A nanobody against a bacterial HEPN domain

The starting design was a nanobody lying across the helices and a neighbouring loop of its target, a bacterial HEPN domain-containing protein. Every structure and outcome here was computed, with designs judged at their modelled interface, and nothing was measured. Residues are numbered sequentially along each chain, without an antibody numbering scheme.

The target sequence: MNTHVEKWLNYAKADLEAAEVLVTHPKSFYSYQLTVLHCHQAIEKILKTFIVSNGGMPKKVHNLIYLLQESGLKLSKEIEEYVATLNPHYQPARYPDITYKGPILRYNEKTAKEHFKNTKEAFECIEKNIIQKK

The starting nanobody: QVQLVESGGGLVQAGGSLRLSCVVSGSGVRILNAGWYRQAPGKQRELVAAIDIFGSTMYVDSVKGRFTISKDNAKKTVYLQMNSLKPEDTADYFCNLLVSSSGFEFVWGQGTQVTVSS

Here is the predicted structure of the unmutated complex.
């Protein structure tokens, strides 16, 4: 794994680690929205890492479905469906007055824990495709 | 080609009940996240109930305990059971779904009117 790919991977891992800390050691109710923000960013960056590992240049976008399609990566239907449900959280997890048109659940302990669990599963699956196949 | 049709709205007296349905069509369509929104005259559209891919639900405080969202992927349908209706529940109700088919997309319905009289 070259240094460029390794740097991308470490940034992605940092977001996953941040999500874990926030959901397991919350300091306020806002820790849960930040959990989901970092879940989104972890998946965005691990997808970009996969694209870079295959010699591509990832588009500068936050759309997880676009990145999944750009990557050519084939994941289980269940993981791809989860990634699609995470996609809308880029803006609402950052700003309190953003009205997002998709059906987004309020951020709380239960939903943040579900997001982290599923994000970690998706992350590890994508990571295996970086390490084992490249 | 995913199509979405809401139904079940109407005129009801305060204290009454209505069940809204949101039916999605198309080959191989699965409902992932779903939400019911409402828009009263002169107000912004607001999410009132949502259900996610895990089956977890959320309700705004004004409807909690009175409204129940559910989904049935076998019937490709999302429901909103509305009990103990109040005049302030009067609005156009819209279903928004994240669906899986050949890809992933958000689909809106055209809305169904609910009018609650005193």
């Amino acid at each position: 794994m070259n240094t460029h790919v390794e740097k991308w991977l470490n940034y992605a891992k940092a977001d996953l680690e941040a999500a874990e800390v926030l959901v397991t050691h919350p300091k306020s109710f806002y820790s849960y929205q930040l959990t989901v923000l970092h879940c989104h960013q972890a998946i965005e960056k691990i997808l970009k890492t996969f694209i870079v590992s295959n010699g591509g240049m990832p588009k500068k976008v936050h759309n997880l479905i676009y990145l999944l399609q750009e990557s050519g990566l084939k994941l289980s239907k269940e993981i791809e469906e989860y990634v699609a449900t995470l996609n809308p959280h880029y803006q609402p997890a950052r700003y309190p007055d953003i009205t997002y048109k998709g059906p987004i659940l309020r951020y709380n302990e239960k939903t943040a824990k579900e997001h982290f669990k599923n994000t970690k599963e998706a992350f590890e699956c994508i990571e295996k495709n970086i390490i084992q196949k490249k | 080609q995913v199509q979405l049709v809401e139904s079940g709205g109407g005129l009801v007296q305060a204290g009454g009940s209505l069940r809204l349905s949101c039916v999605v069509s198309g080959s191989g369509v699965r409902i992932l996240n779903a939400g019911w929104y409402r828009q009263a005259p002169g107000k912004q559209r607001e999410l009132v109930a949502a259900i996610d891919i895990f089956g977890s639900t959320m309700y705004v405080d004004s409807v909690k305990g009175r409204f129940t969202i559910s989904k049935d992927n076998a019937k490709k349908t999302v429901y909103l059971q509305m009990n103990s209706l109040k005049p302030e529940d009067t609005a156009d109700y819209f279903c928004n779904l994240l669906v899986s088919s050949s890809g992933f997309e958000f689909v809106w319905g055209q809305g169904t009117q609910v009018t609650v009289s005193s």

In CDR1, the binder's R30 formed a salt bridge with target E81, while its L32 and N33 rested against target T85. In CDR2, F54 lay among the target's Y82, E114 and N118, and M58 leaned on target R106. CDR3 stretched from the target helix bearing E81 to the loop around target P103. Each round altered the best design so far, the incumbent.

We begin with A to Y at position 34 and S to Y at position 56, with which the binder was predicted to hold the target far less firmly. Its A34 had grazed target P103, and its S56 had hydrogen-bonded to target E114. The variant could not be placed reliably. Either tyrosine may have been too bulky, and the starting design stayed.

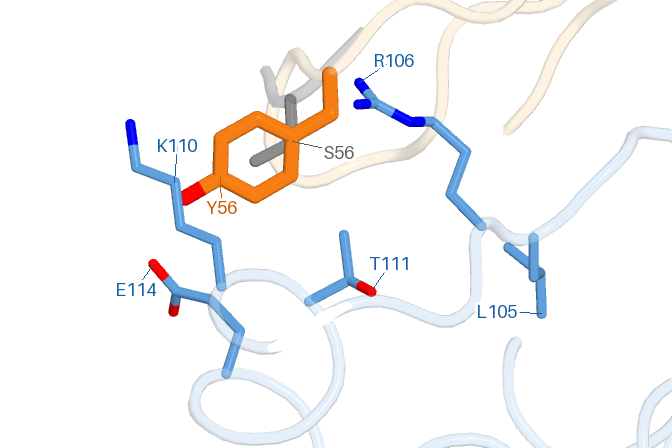
S to Y at binder position 56 near target T111 and E114, with the old side chain gray, the new one orange and target residues blue. Each close-up shows one of several predicted models, with close polar atoms joined by dashes; the text follows the consensus of the predictions, so the two can differ.

The variant with D to A at position 52 and M to Q at position 58 behaved, in prediction, as an improved binder. Alanine kept the contact with target L105 while removing a negative charge near target E114. Glutamine still lay against target R106, but also reached L105 and hydrogen-bonded to the R106 backbone. Either substitution could have helped, and both entered the incumbent.

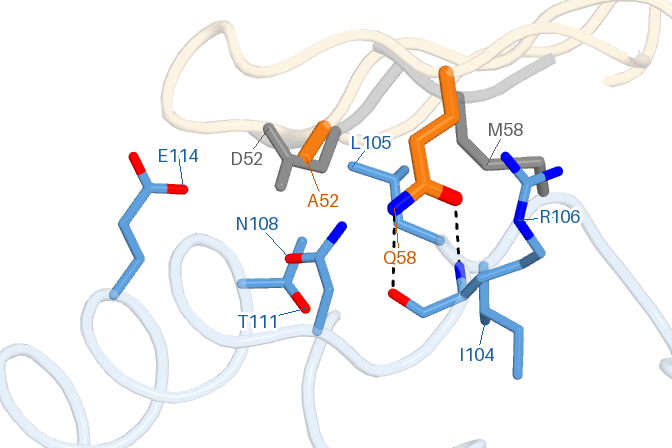
D to A at position 52 and M to Q at position 58, beside target L105, R106 and E114.

Once the binder took on S to A at position 56, Q to G at position 58 and F to I at position 104, its predicted engagement was enhanced. A56 traded the hydrogen bond to target E114 for contact with target Y107, G58 gave up the bond to target R106, and I104 kept target E80 and E81 while releasing I65 and A84.

The pose shifted, bringing binder N33 into a hydrogen bond with the target's T85 backbone, binder L47 onto target P103 and binder F54 onto target T111. Smaller side chains perhaps let the nanobody settle differently. All three were carried forward.

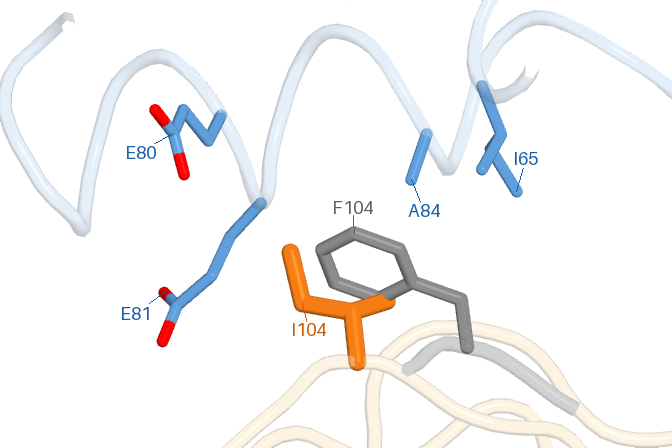
F to I at position 104, with target I65, E80, E81 and A84.

Next, G to E at position 58 and E to L at position 105 greatly weakened predicted binding. The glutamate gained a salt bridge and a backbone hydrogen bond with target R106, while position 105 stayed clear of the target. But the pose moved, undoing the new contacts of binder N33, L47 and F54. The salt bridge may have come at the expense of the wider fit, and the incumbent stood.

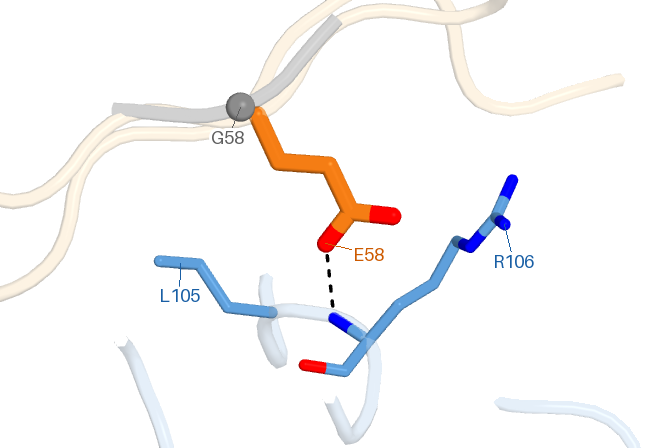
G to E at position 58, beside target L105 and R106.

When F to Y at position 54 and G to K at position 58 were introduced, computed binding was severely weakened. The binder's F54 had nestled among target Y82, T111, E114, H115 and N118. An added hydroxyl might crowd that site, and lysine might repel target R106, but no trustworthy pose emerged to distinguish these ideas.

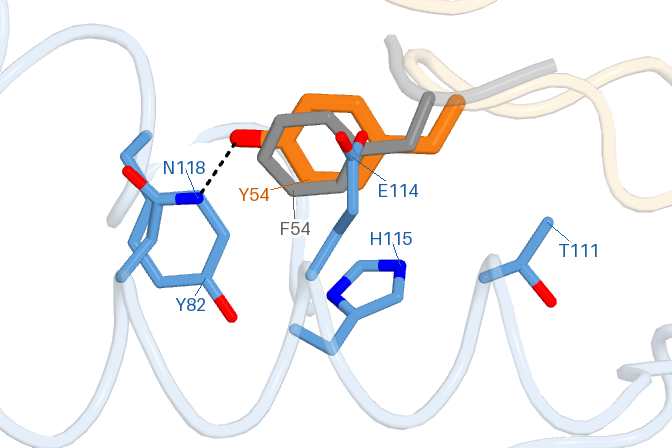
F to Y at position 54, among target Y82, T111, E114, H115 and N118.

For the variant with S to Q at position 100, S to D at position 102 and I to Q at position 104, predicted binding deteriorated sharply. This stretch of CDR3 had hydrogen-bonded to target E81 and K77 and covered target E80. In a different pose, both glutamines lay by target K74 and the aspartate had no stable partner, suggesting that CDR3 had lost its anchorage.

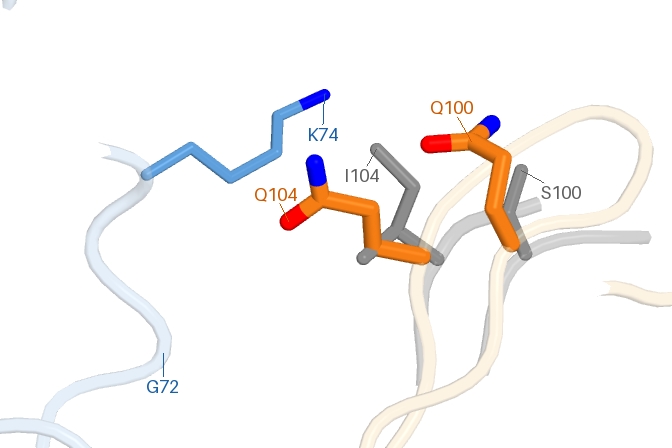
S to Q at position 100 and I to Q at position 104, with target G72 and K74.

With F to Q at position 54 and G to Q at position 103, the binder was expected to hold the target much less firmly. Q54 hydrogen-bonded to target H115 and still met T111, but lost Y82, E114 and N118. Binder position 103 lost only a glancing contact with target K77. A polar chain was probably a poor replacement for the ring's broad surface.

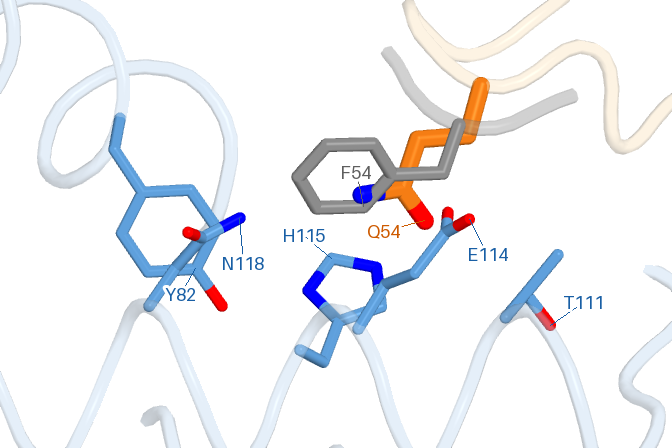
F to Q at position 54, with target Y82, T111, E114, H115 and N118.

The combination of G to R at position 55, G to W at position 58 and G to V at position 103 was modelled as a badly compromised binder. The glycines had skimmed target T111, the target's P103 to L105 stretch and target K77, respectively. No dependable pose was found. Replacing glycine adds bulk and restricts the backbone, and either effect could have mattered.

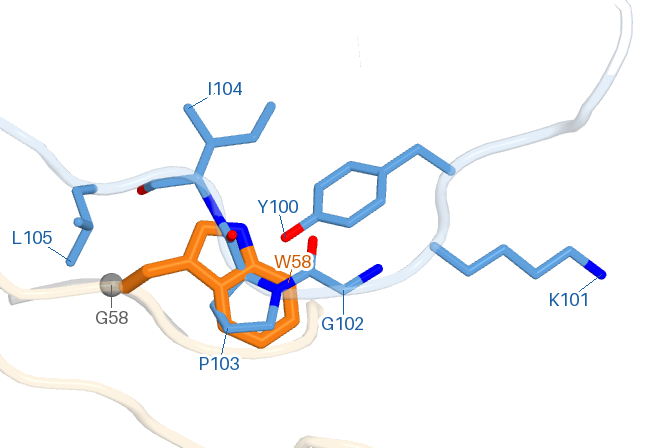
G to W at position 58, overlaid on the earlier pose beside target residues Y100 to L105.

After R to T at position 30, N to D at position 33 and A to V at position 50, predicted engagement was greatly impaired, and the model could not settle on a placement. Threonine could not keep the salt bridge to target E81, aspartate lacked the amide that likely bonded to the target's T85 backbone, and valine added branching beside target P103 and L105. Their separate costs were unknown.

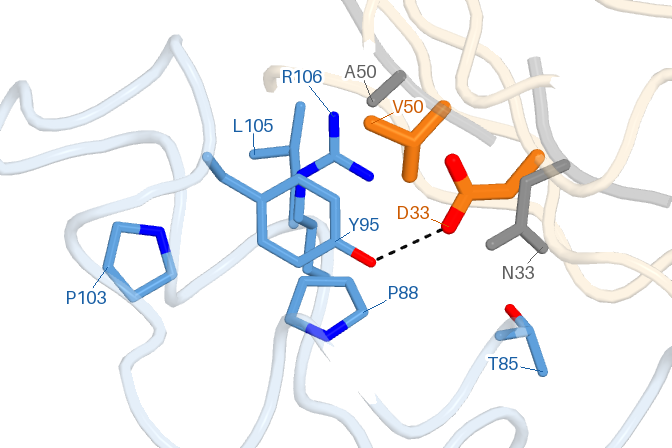
N to D at position 33 and A to V at position 50, near target T85, P88, P103 and L105.

Pairing N to D at position 33 with G to D at position 58 weakened computed binding substantially. D33 still touched target T85 but lost the hydrogen bond, as expected of a side chain with no donor. D58 formed a salt bridge with target R106, yet the pose shifted and binder T57 lost its backbone bond to that same arginine. Again, a new charge pair accompanied a poorer overall prediction.

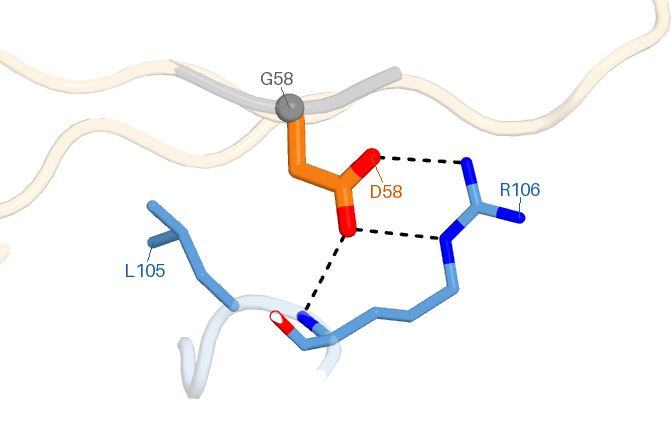
G to D at position 58, beside target L105 and R106, with the two designs superposed.

When N to I at position 33, I to F at position 53 and L to Q at position 98 went into the incumbent, predicted binding fell steeply. I33 reached target P88 but could not hydrogen-bond to T85. F53 met target T85 as isoleucine had, while Q98 only brushed the A84 and T85 that leucine had covered. The pose also moved. This target patch appeared to need both a donor and nonpolar cover.

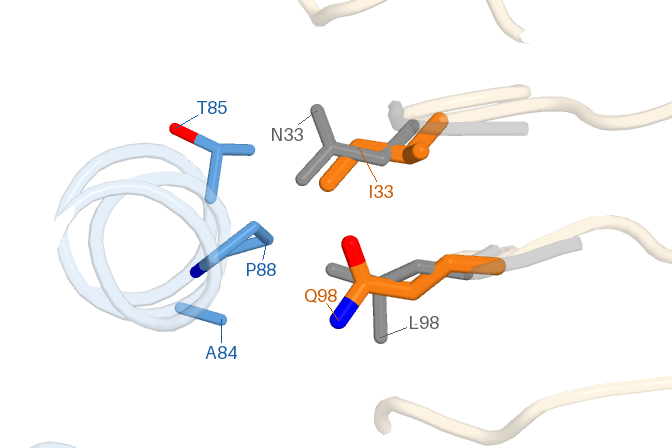
N to I at position 33 and L to Q at position 98, with target A84, T85 and P88.

For A to Q at position 50 with G to V at position 103, binding probably persisted about unchanged. Q50 hydrogen-bonded to the target's P103 backbone and lay against target L105, while the valine made no lasting contact. The added contacts brought no clear gain, so the incumbent remained. Valine's tolerance here suggested that the earlier triple glycine replacement had suffered mainly at 55 or 58.

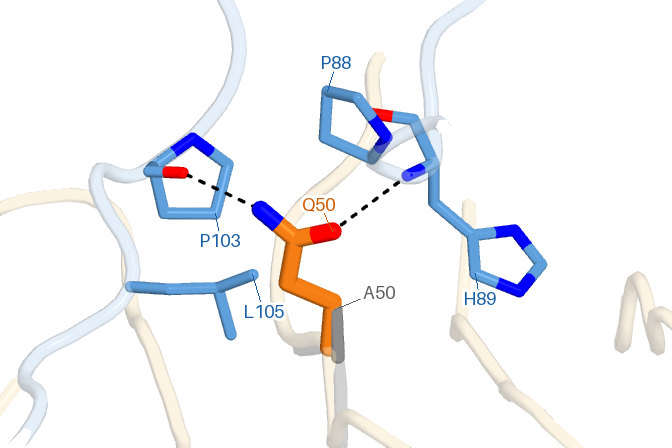
A to Q at position 50, near target H89, P103 and L105.

With A to D at position 52 and E to R at position 105, the binder was predicted to hold the target more firmly. The restored aspartate lay against target L105 and now hydrogen-bonded to target H115, and binder A56 gained target T111. A residue once close to a like charge had found a partner, plausibly because the pose had since shifted. Binder R105 made no persistent contact, though its charge may have contributed. This became the incumbent.

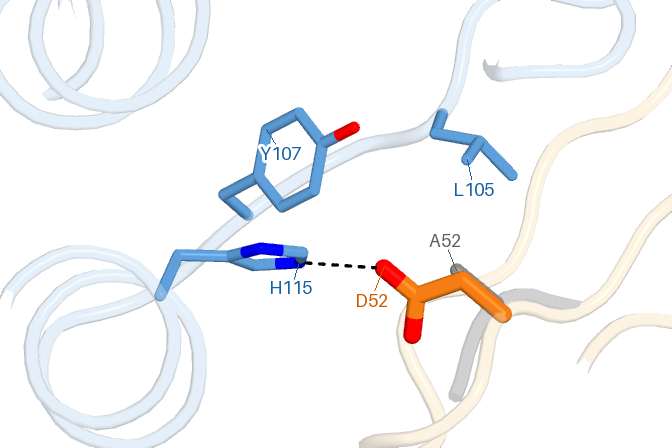
A to D at position 52, with target L105, Y107 and H115.

The variant with A to G at position 34 and F to Y at position 106 was computed to be roughly equivalent to the incumbent. Position 34 had no regular contact either way, and the binder's ring at 106 left target H89 for a light touch on P88. That contact seemed dispensable, but neither substitution was kept.

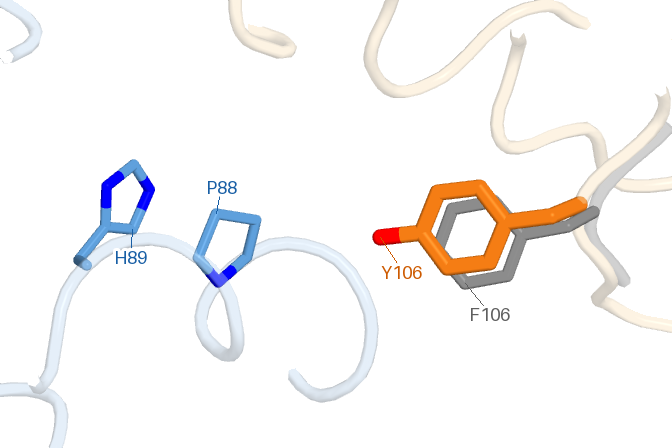
F to Y at position 106, beside target P88 and H89.

Given F to I at position 54 and L to V at position 98, the binder's expected engagement was impaired. I54 retained most of the ring's neighbours but fell short of target N118, and V98 no longer reached target A84. Both were still hydrophobic, so lost reach was the likelier explanation.

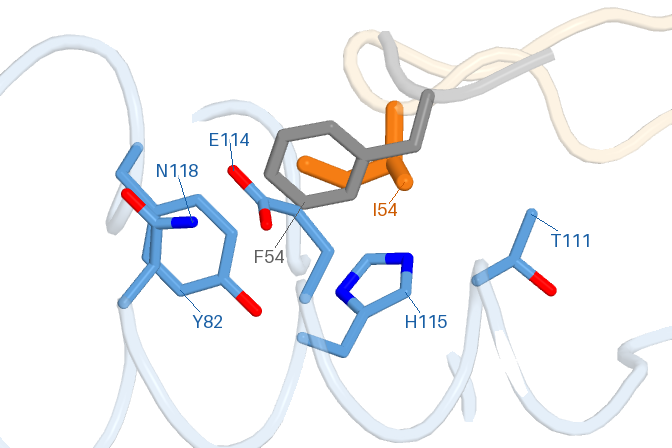
F to I at position 54, among target Y82, T111, E114, H115 and N118.

Together, A to P at position 50 and G to I at position 58 weakened predicted binding markedly. Proline only grazed target I104, and isoleucine leaned on target R106. As the pose shifted, binder L32 and N33 lost their hold on target T85, and binder D52 left target L105. A distorted strand or added bulk could have displaced the nanobody.

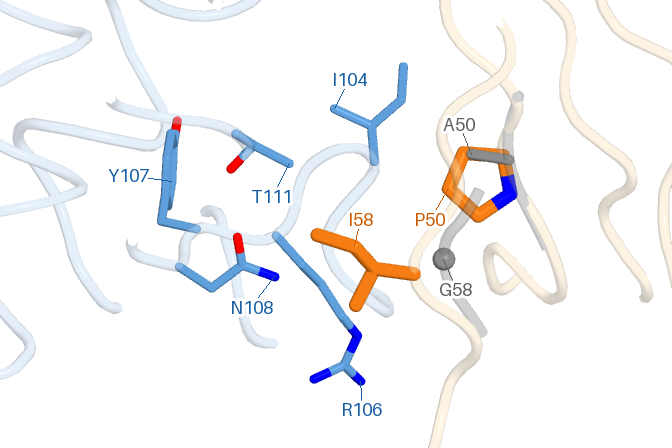
A to P at position 50 and G to I at position 58, near target I104, R106 and Y107.

When L to R at position 32, D to F at position 52 and A to W at position 56 were introduced, modelled binding was drastically weakened, with no credible pose. Binder L32 had covered target E81 and T85, D52 had bonded to target H115, and A56 had fitted against target Y107 and T111. The larger replacements may simply have lacked room.

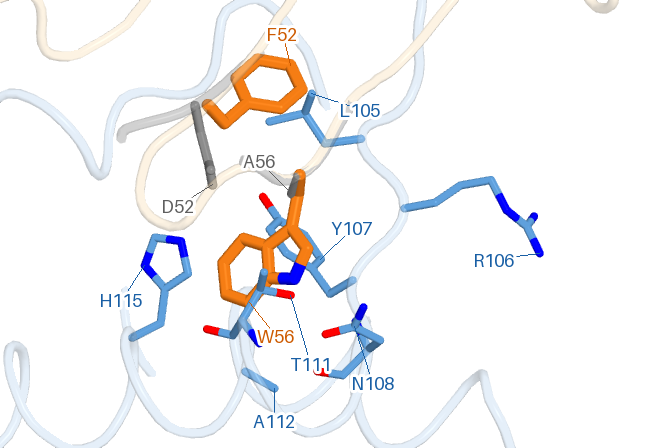
D to F at position 52 and A to W at position 56, overlaid on the earlier pose near target L105, Y107, T111 and H115.

The best design was therefore the one from round thirteen, with a confidently modelled interface and far better predicted binding than the start. It carried S to A at position 56, M to G at position 58, F to I at position 104 and E to R at position 105.

Its sequence: QVQLVESGGGLVQAGGSLRLSCVVSGSGVRILNAGWYRQAPGKQRELVAAIDIFGATGYVDSVKGRFTISKDNAKKTVYLQMNSLKPEDTADYFCNLLVSSSGIRFVWGQGTQVTVSS

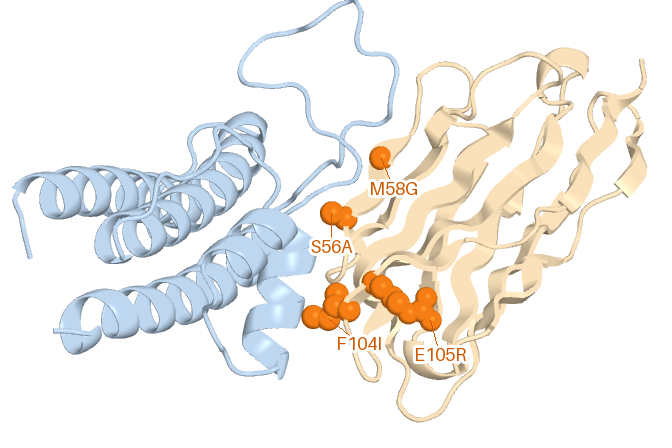
The final complex, with the target pale blue, the binder pale orange and side chains that differ from the start as orange spheres.

What, then, did this target want? Substitutions always came in groups, so each preference is an inference. The predictions favored phenylalanine at binder position 54, spread across target Y82, T111, E114, H115 and N118. Nearby, they favored small residues at 56 and 58, with the binder's T57 backbone bonded to target R106 and, in this pose, aspartate at 52 reaching target H115. Along the target helix from E80 to T85, they favored the binder's R30 for a salt bridge, N33 and S100 for hydrogen bonds, and L32, L98 and I104 for nonpolar cover.

The predictions argued against large rings at 56, charged or bulky replacements for glycine at 58, and giving up the amide at 33 or the phenyl ring at 54. Above all, they disfavored gaining one attractive contact while the rest of the interface slipped.